# Minibinder variants against bacterial peptide deformylase

The target is bacterial peptide deformylase.

Target sequence: MAKLALETGKSNKILRTESRTVNDFSDPDLRKLIAEMEETLRLTENAAGLAAPQVGKNLRLFVIIPELPAKGARLPDGQESVPGKKAPTVFINAEIVKKSQKELRLDEGCLSLPGLFGIVKRAKWVKVQAQDEFGKKFKLKAEGFLSQLIQHEIDHLNGKLYVDRAEKMFKIEDDEIKEL

Starting binder sequence: NPDDPSPQGALARHLIRHADKALMVGTRRNLEDARRSLQSFIEKQGSRASPGTLEAVRRSLARVEAALRALQ

Folding the sequences together gives this model.
């Protein structure tokens, strides 16, 4: 399975379009897209997540690498993780339902904006509500890097890029670093 | 030095955070990518970086290299 082509550029119309809700979880095209996105993410260096707009599909869907939920997620309302339960890696129709008032100043890059990185404020933790690839609803509390990643990916679903909120921007070009 | 305001300081902090993410993920692929990025910084930016910034990058590289050795 080959990597999907990425949408790039801060003015890219697809990246700037708000994504649509997924309503048909039995659609073979949805299943195919999820598999292609997971493979694209696996084959891509320096990538921890991938949103459907980045591969040309304005659907409310993103995927993350499997190692992150195991290290950065908590089950809802004080429930301890159960032995053998895997944290979700497919997020459909995701929304943040609560976030910390406390923010962290964090650096971000984006596969769709190569050669750039910036400093962005993100909530320290978020509570997320979403559906898995079968349409089953789930909730989780995300902390640390997982919290940052989920906020970044949900922005993509809303047509937002991290550069919209960056306090400082830098460009790397021909081994030179330039503050913009 | 977390407070280095130069472009080299900013890039170093970015690369160190990237390496921290690779250490969290723990795969050979992500760790090798982080190693490559940190080595490239030392090679191409080291003479422009403050001593404290360069030392922080070297410490991060050492952690990544140790994690790679542990993977066999």
């Amino acid at each position: 399975m080959a990597k999907l082509a990425l949408e790039t550029g801060k003015s890219n119309k697809i990246l700037r379009t708000e994504s649509r809700t997924v309503n048909d979880f039995s659609d073979p095209d949805l299943r195919k897209l999820i598999a292609e996105m997971e493979e694209t993410l696996r084959l891509t260096e320096n990538a921890a997540g991938l949103a459907a707009p980045q591969v040309g599909k304005n659907l409310r869907l993103f995927v993350i690498i499997p190692e992150l939920p195991a290290k950065g997620a908590r089950l809802p309302d004080g429930q301890e993780s159960v032995p053998g339960k895997k944290a979700p890696t497919v997020f459909i129709n995701a929304e943040i339902v609560k976030k910390s008032q406390k923010e962290l100043r964090l650096d971000e890059g984006c596969l769709s904006l190569p050669g750039l990185f910036g400093i962005v404020k993100r909530a320290k933790w978020v509570k997320v509500q979403a559906q898995d690839e079968f349409g089953k609803k789930f909730k989780l509390k995300a902390e640390g890097f997982l919290s940052q990643l989920i906020q970044h990916e949900i922005d993509h679903l809303n047509g937002k890029l991290y550069v919209d909120r960056a306090e400082k921007m830098f460009k790397i070009e021909d081994d030179e670093i330039k503050e913009l | 030095n977390p407070d280095d305001p130069s472009p080299q300081g900013a890039l170093a902090r970015h690369l160190i955070r990237h390496a921290d993410k690779a250490l969290m993920v723990g795969t050979r692929r992500n760790l090798e990518d982080a190693r490559r990025s940190l080595q490239s910084f030392i090679e191409k930016q080291g003479s422009r970086a403050s001593p404290g910034t360069l030392e922080a990058v070297r410490r991060s590289l050492a952690r990544v290299e140790a994690a790679l050795r542990a993977l066999q």

All structures and outcomes below are computational predictions, and none has been checked by experiment.

## 1. p.Leu11Val and p.Arg29Gln

In the starting binder, the first incumbent, Leu11 (helix 1) rests against target Phe117, Ile172 and Ile177. Binder Arg29 (helix 2) touches target Leu43 and hydrogen-bonds to its backbone.

Predicted binding is reduced. The variant cannot be placed reliably on the target, so its contacts are unknown. Valine may be too short for the hydrophobic patch, but either change could be responsible.

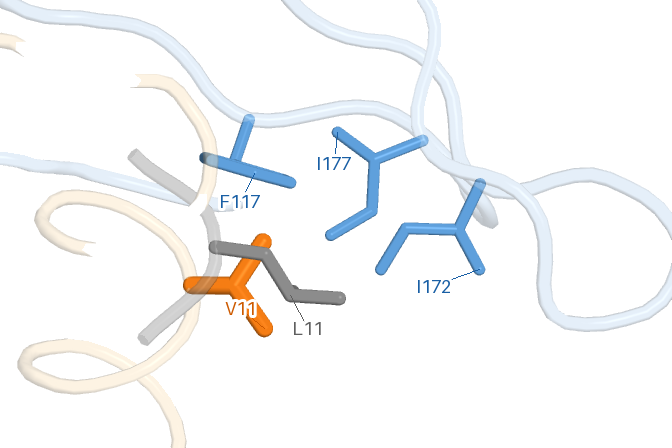
Binder p.Leu11Val beside target Phe117, Ile172 and Ile177, with the old side chain gray, the new one orange and target residues blue. These views use one predicted model apiece and draw its polar contacts as dashes; the text counts only contacts that most of the models share.

## 2. p.His14Asn and p.Met24Phe

On binder helix 1, His14 lies against target Phe117, while Met24 contacts target Leu68, Lys71 and Phe145 and forms a backbone hydrogen bond to Lys71.

This design is expected to be a weaker binder, and its position is uncertain. Asparagine may cover Phe117 less well, or a rigid phenylalanine may fit poorly where flexible methionine sits.

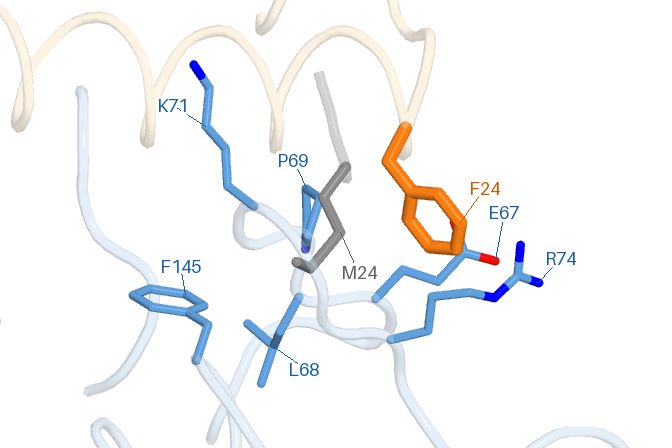
Binder p.Met24Phe with target Leu68, Lys71 and Phe145.

## 3. p.Pro7Asn and p.His14Arg

Binder Pro7, early in helix 1, touches target Ile177, and binder His14 meets target Phe117.

The pair is predicted to impair binding. No dependable complex emerges, although exchanging two rings for flexible polar side chains plausibly suits these nonpolar partners poorly.

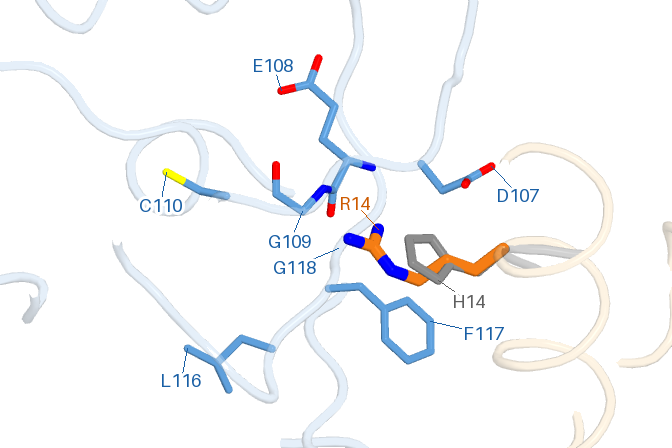
Binder p.His14Arg, overlaid on the incumbent's pose, near target Asp107, Glu108 and Phe117.

## 4. p.Pro7Val and p.Thr27Tyr

Binder Pro7 contacts target Ile177, whereas Thr27, in a binder loop, has no lasting partner.

The design is inferior by the score, and its contacts are unresolved. Both designs that replace Pro7 fare worse, suggesting that its ring matters, but neither isolates that change.

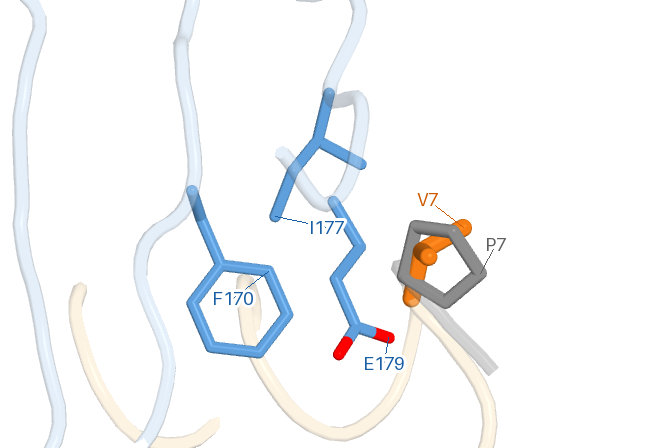
Binder p.Pro7Val with target Phe170, Ile177 and Glu179.

## 5. p.Arg29Ile and p.Arg36Lys

On binder helix 2, Arg29 hydrogen-bonds to the backbone of target Leu43, and Arg36 forms a salt bridge with target Glu45.

Predicted binding is essentially unchanged, so the starting design remains the incumbent. Ile29 leans on target Glu45, while Lys36 finds no stable partner. Elsewhere, binder Lys21 gains a hydrogen bond to the target Asp107 backbone, binder Asp33 loses one to target Asn46, and packing shifts around target Glu67 and Lys71. These gains and losses may cancel.

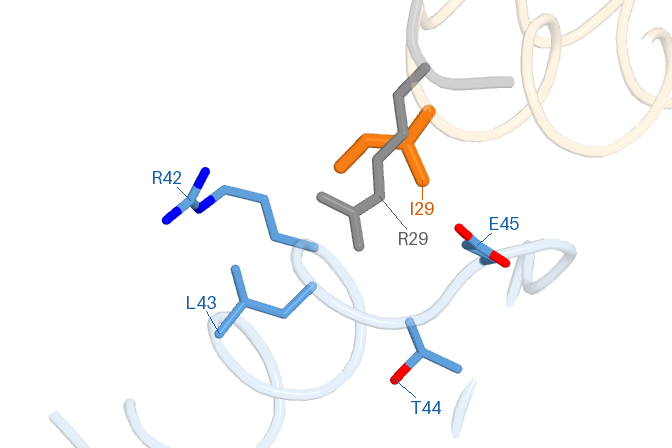
Binder p.Arg29Ile with target Leu43, Thr44 and Glu45.

## 6. p.Asn30Arg and p.Ser40Arg

Neither Asn30 nor Ser40, both on binder helix 2, consistently touches the target.

Predicted binding is greatly improved, and this design becomes the incumbent. Arg30 hydrogen-bonds to the backbones of target Leu41, Thr44 and Ala47 and lies against Glu45. Arg40 forms a salt bridge with target Asp175, replacing the one from binder Lys44, and binder Asp33 loses its hydrogen bond to target Asn46. Arginine's length and multiple donors probably engage groups beyond the reach of the shorter residues, though each change's share is unknown.

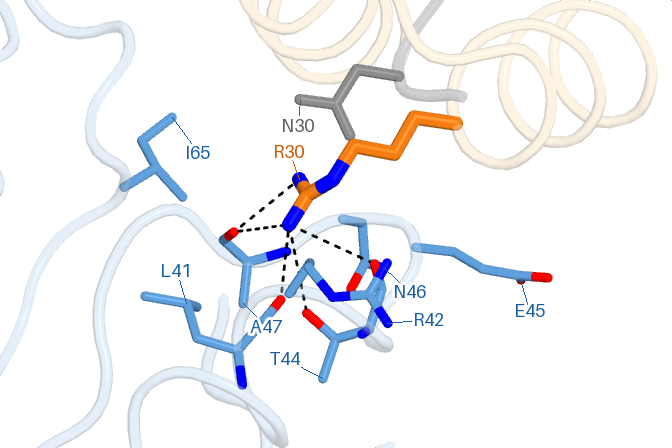
Binder p.Asn30Arg with target Leu41, Thr44, Glu45 and Ala47.

## 7. p.Gln8Phe and p.Val25Lys

In binder helix 1, Gln8 only grazes target Ile177, and Val25 sits against target Glu67.

A much weaker binder is expected, with no trustworthy placement. Lysine could in principle pair with Glu67, but it may be crowded here, or the bulky Phe8 may disturb the other end of the helix.

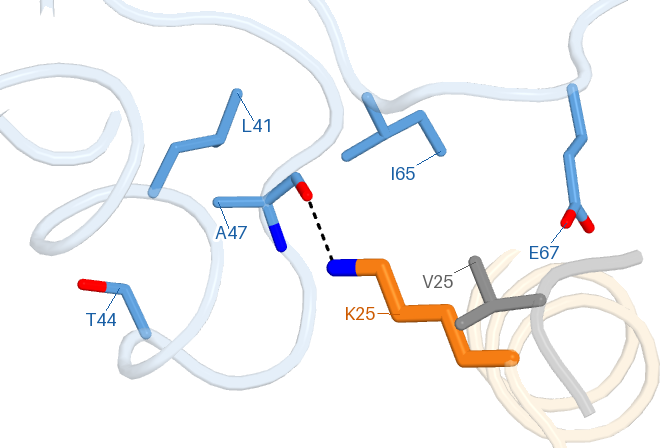
Binder p.Val25Lys with target Leu41, Ile65 and Glu67.

## 8. p.Arg29Tyr and p.Arg30Thr

Both binder arginines touch target Glu45 and hydrogen-bond to the target backbone, Arg29 at Leu43 and Arg30 at Leu41, Thr44 and Ala47.

Predicted binding is sharply reduced, and the bound arrangement is unclear. Threonine is too short to reproduce the Arg30 network, which is a likely cause, although tyrosine's bulk may contribute.

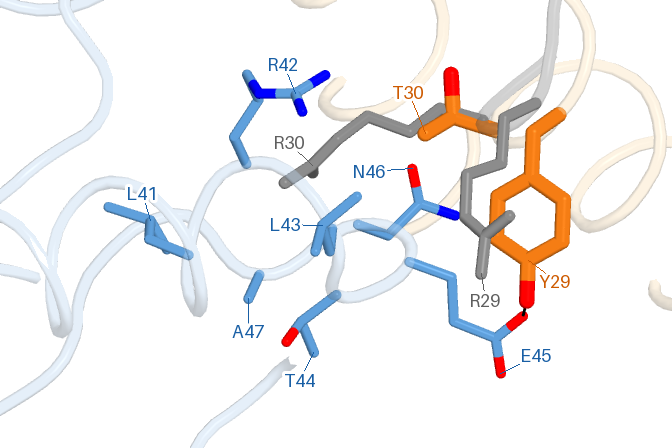
Binder p.Arg29Tyr and p.Arg30Thr with target Leu41 through Ala47.

## 9. p.Arg29Leu and p.Asp33Ala

Binder Arg29 contacts target Leu43 and Glu45. One turn along helix 2, Asp33 holds its negative charge close to that same glutamate.

The design is superior by the score, and both changes are carried forward. Leu29 gives up the backbone hydrogen bond but still touches Leu43 and Glu45, while Ala33 stays against Glu45. Relief of charge repulsion and a nonpolar partner for Leu43 are both plausible reasons.

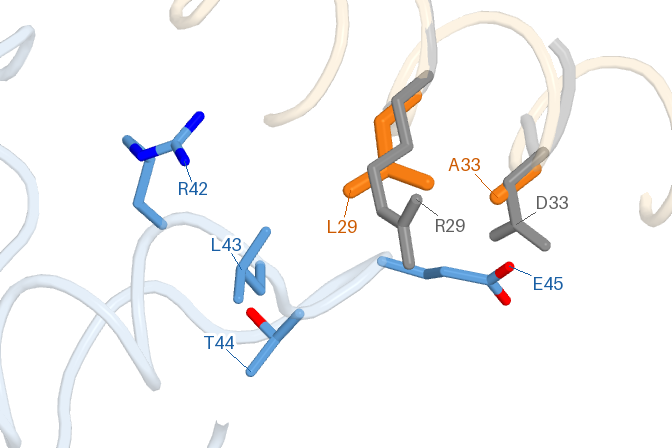
Binder p.Arg29Leu and p.Asp33Ala with target Arg42 through Glu45.

## 10. p.Leu11Lys and p.Gln45His

Binder Leu11 occupies the patch formed by target Phe117, Ile172 and Ile177. Binder Gln45, on helix 2, hydrogen-bonds to the target Asp175 backbone.

These changes are predicted to impair binding severely. Lys11 keeps the same neighbors, and His45 retains the hydrogen bond while adding contacts with target Glu176 and Ile177. A hydrogen bond from binder Arg30 shifts from the side chain of target Thr44 to its backbone. The contacts alone do not explain the loss, but burying lysine's charge among hydrophobic residues is probably costly.

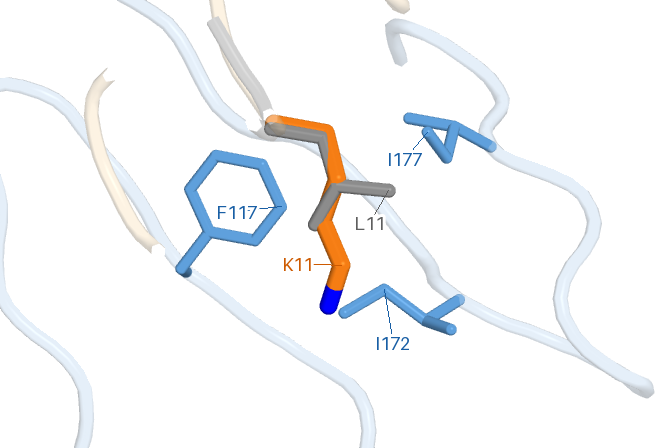
Binder p.Leu11Lys with target Phe117, Ile172 and Ile177.

## 11. p.Lys21Leu

Lys21, on binder helix 1, lies against target Phe145.

This single change is predicted to improve binding and joins the incumbent. Leu21 contacts target Ala48 instead, suggesting that this nonpolar spot prefers a hydrophobic side chain to a charged one.

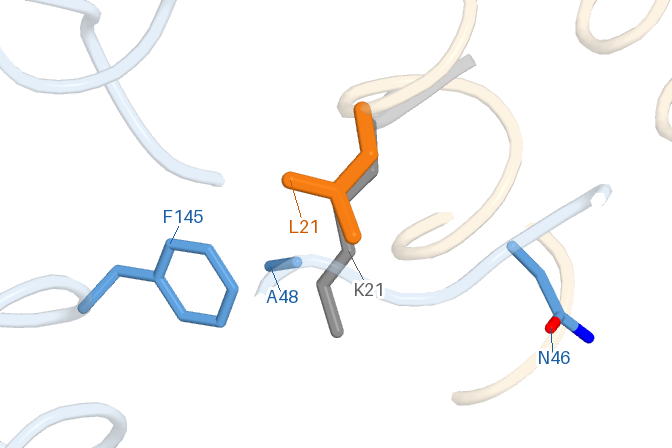
Binder p.Lys21Leu with target Asn46, Ala48 and Phe145.

## 12. p.Arg48His

Arg48, on binder helix 2, forms a salt bridge with target Glu176.

Predicted binding is about the same, and the incumbent stays. His48 makes no persistent contact, so the bridge seems to contribute little, perhaps because water competes for both charges.

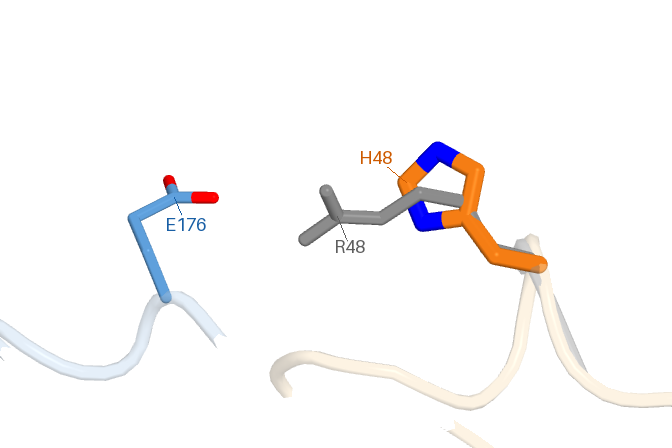
Binder p.Arg48His with target Glu176.

## 13. p.Asp20Glu and p.Leu21Ala

On binder helix 1, Asp20 touches target Pro76, and Leu21 touches target Ala48.

By the score, this design is inferior to the incumbent. Neither new residue maintains contact, although binder Val25 now reaches target Ile65. Alanine probably leaves empty the space that leucine fills, and the lost Pro76 contact may also matter.

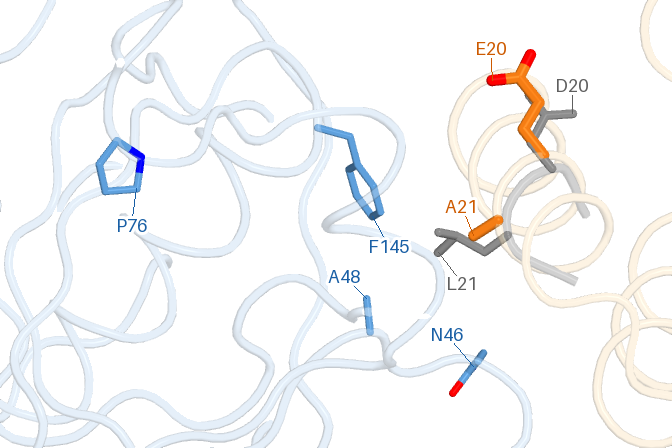
Binder p.Asp20Glu and p.Leu21Ala with target Ala48, Pro76 and Phe145.

## 14. p.Asp20Pro and p.Leu21Asp

The same binder residues, in contact with target Pro76 and Ala48 respectively, now become proline and aspartate.

Predicted binding is greatly reduced, and no reliable interface is modelled. Proline may distort the middle of helix 1, while aspartate brings charge to a position that appears to prefer a nonpolar group.

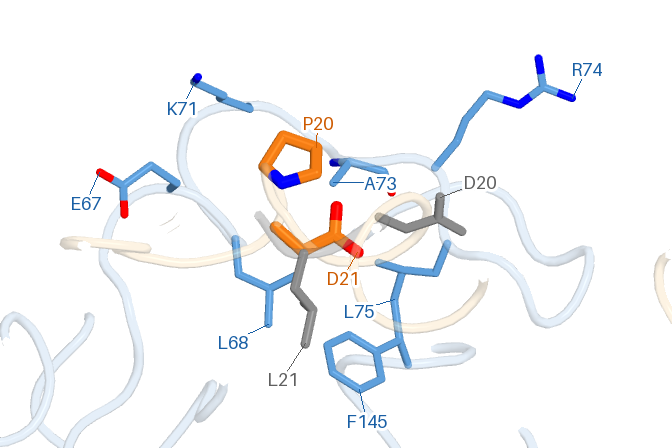
Binder p.Asp20Pro and p.Leu21Asp, overlaid on the incumbent's pose, near target Leu68, Leu75 and Phe145.

## 15. p.Arg13Pro

Arg13, on binder helix 1, has only glancing contact with target Asp107.

Predicted binding is roughly unchanged, and the change is not kept. Pro13 likewise just brushes Asp107, and binder Leu29 loses contact with target Glu45. Proline usually destabilizes helices, and the contacts do not explain its tolerance here.

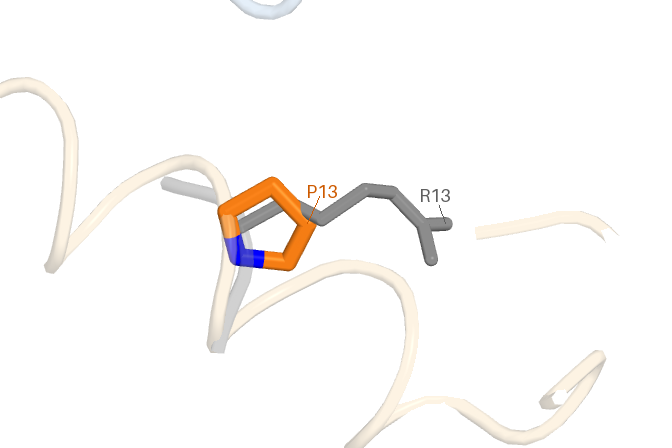
Binder p.Arg13Pro, with no target residue close enough to be drawn.

## The best design and what the target favors

Design 11 is the best overall and is expected to be a much stronger binder than the start, with a confidently modelled interface. It carries p.Lys21Leu, p.Arg29Leu, p.Asn30Arg, p.Asp33Ala and p.Ser40Arg.

Final binder sequence: NPDDPSPQGALARHLIRHADLALMVGTRLRLEAARRSLQRFIEKQGSRASPGTLEAVRRSLARVEAALRALQ

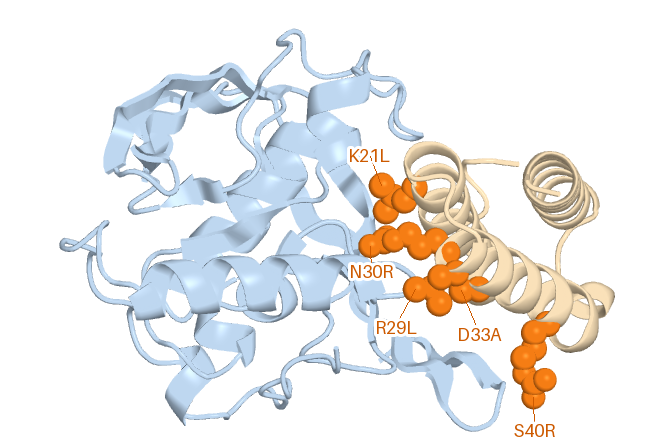
The whole final complex, with the target pale blue, the binder pale orange and side chains that differ from the start as orange spheres.

On binder helix 1, the predictions favor nonpolar packing. Pro7, Ala10 and Leu11 cover the target patch of Phe117, Phe170, Ile172 and Ile177, while binder His14 and Arg17 engage target Asp107. Further along, binder Leu21 meets target Ala48, and binder Met24 and Val25 cover the region around target Glu67. Leu21 is the only gain traced to a single change.

On binder helix 2, they favor arginine at position 30, donating hydrogen bonds to the target backbone around Thr44, and at position 40, pairing with target Asp175. Nonpolar residues at binder positions 29 and 33 suit the surface at target Leu43 and Glu45, whereas binder Arg13 and Arg48 appear replaceable.

The predictions argue against charge at binder positions 11 and 21, an acidic residue beside target Glu45, and shorter side chains at binder positions 11, 21 and 30, although most of these cautions rest on paired changes.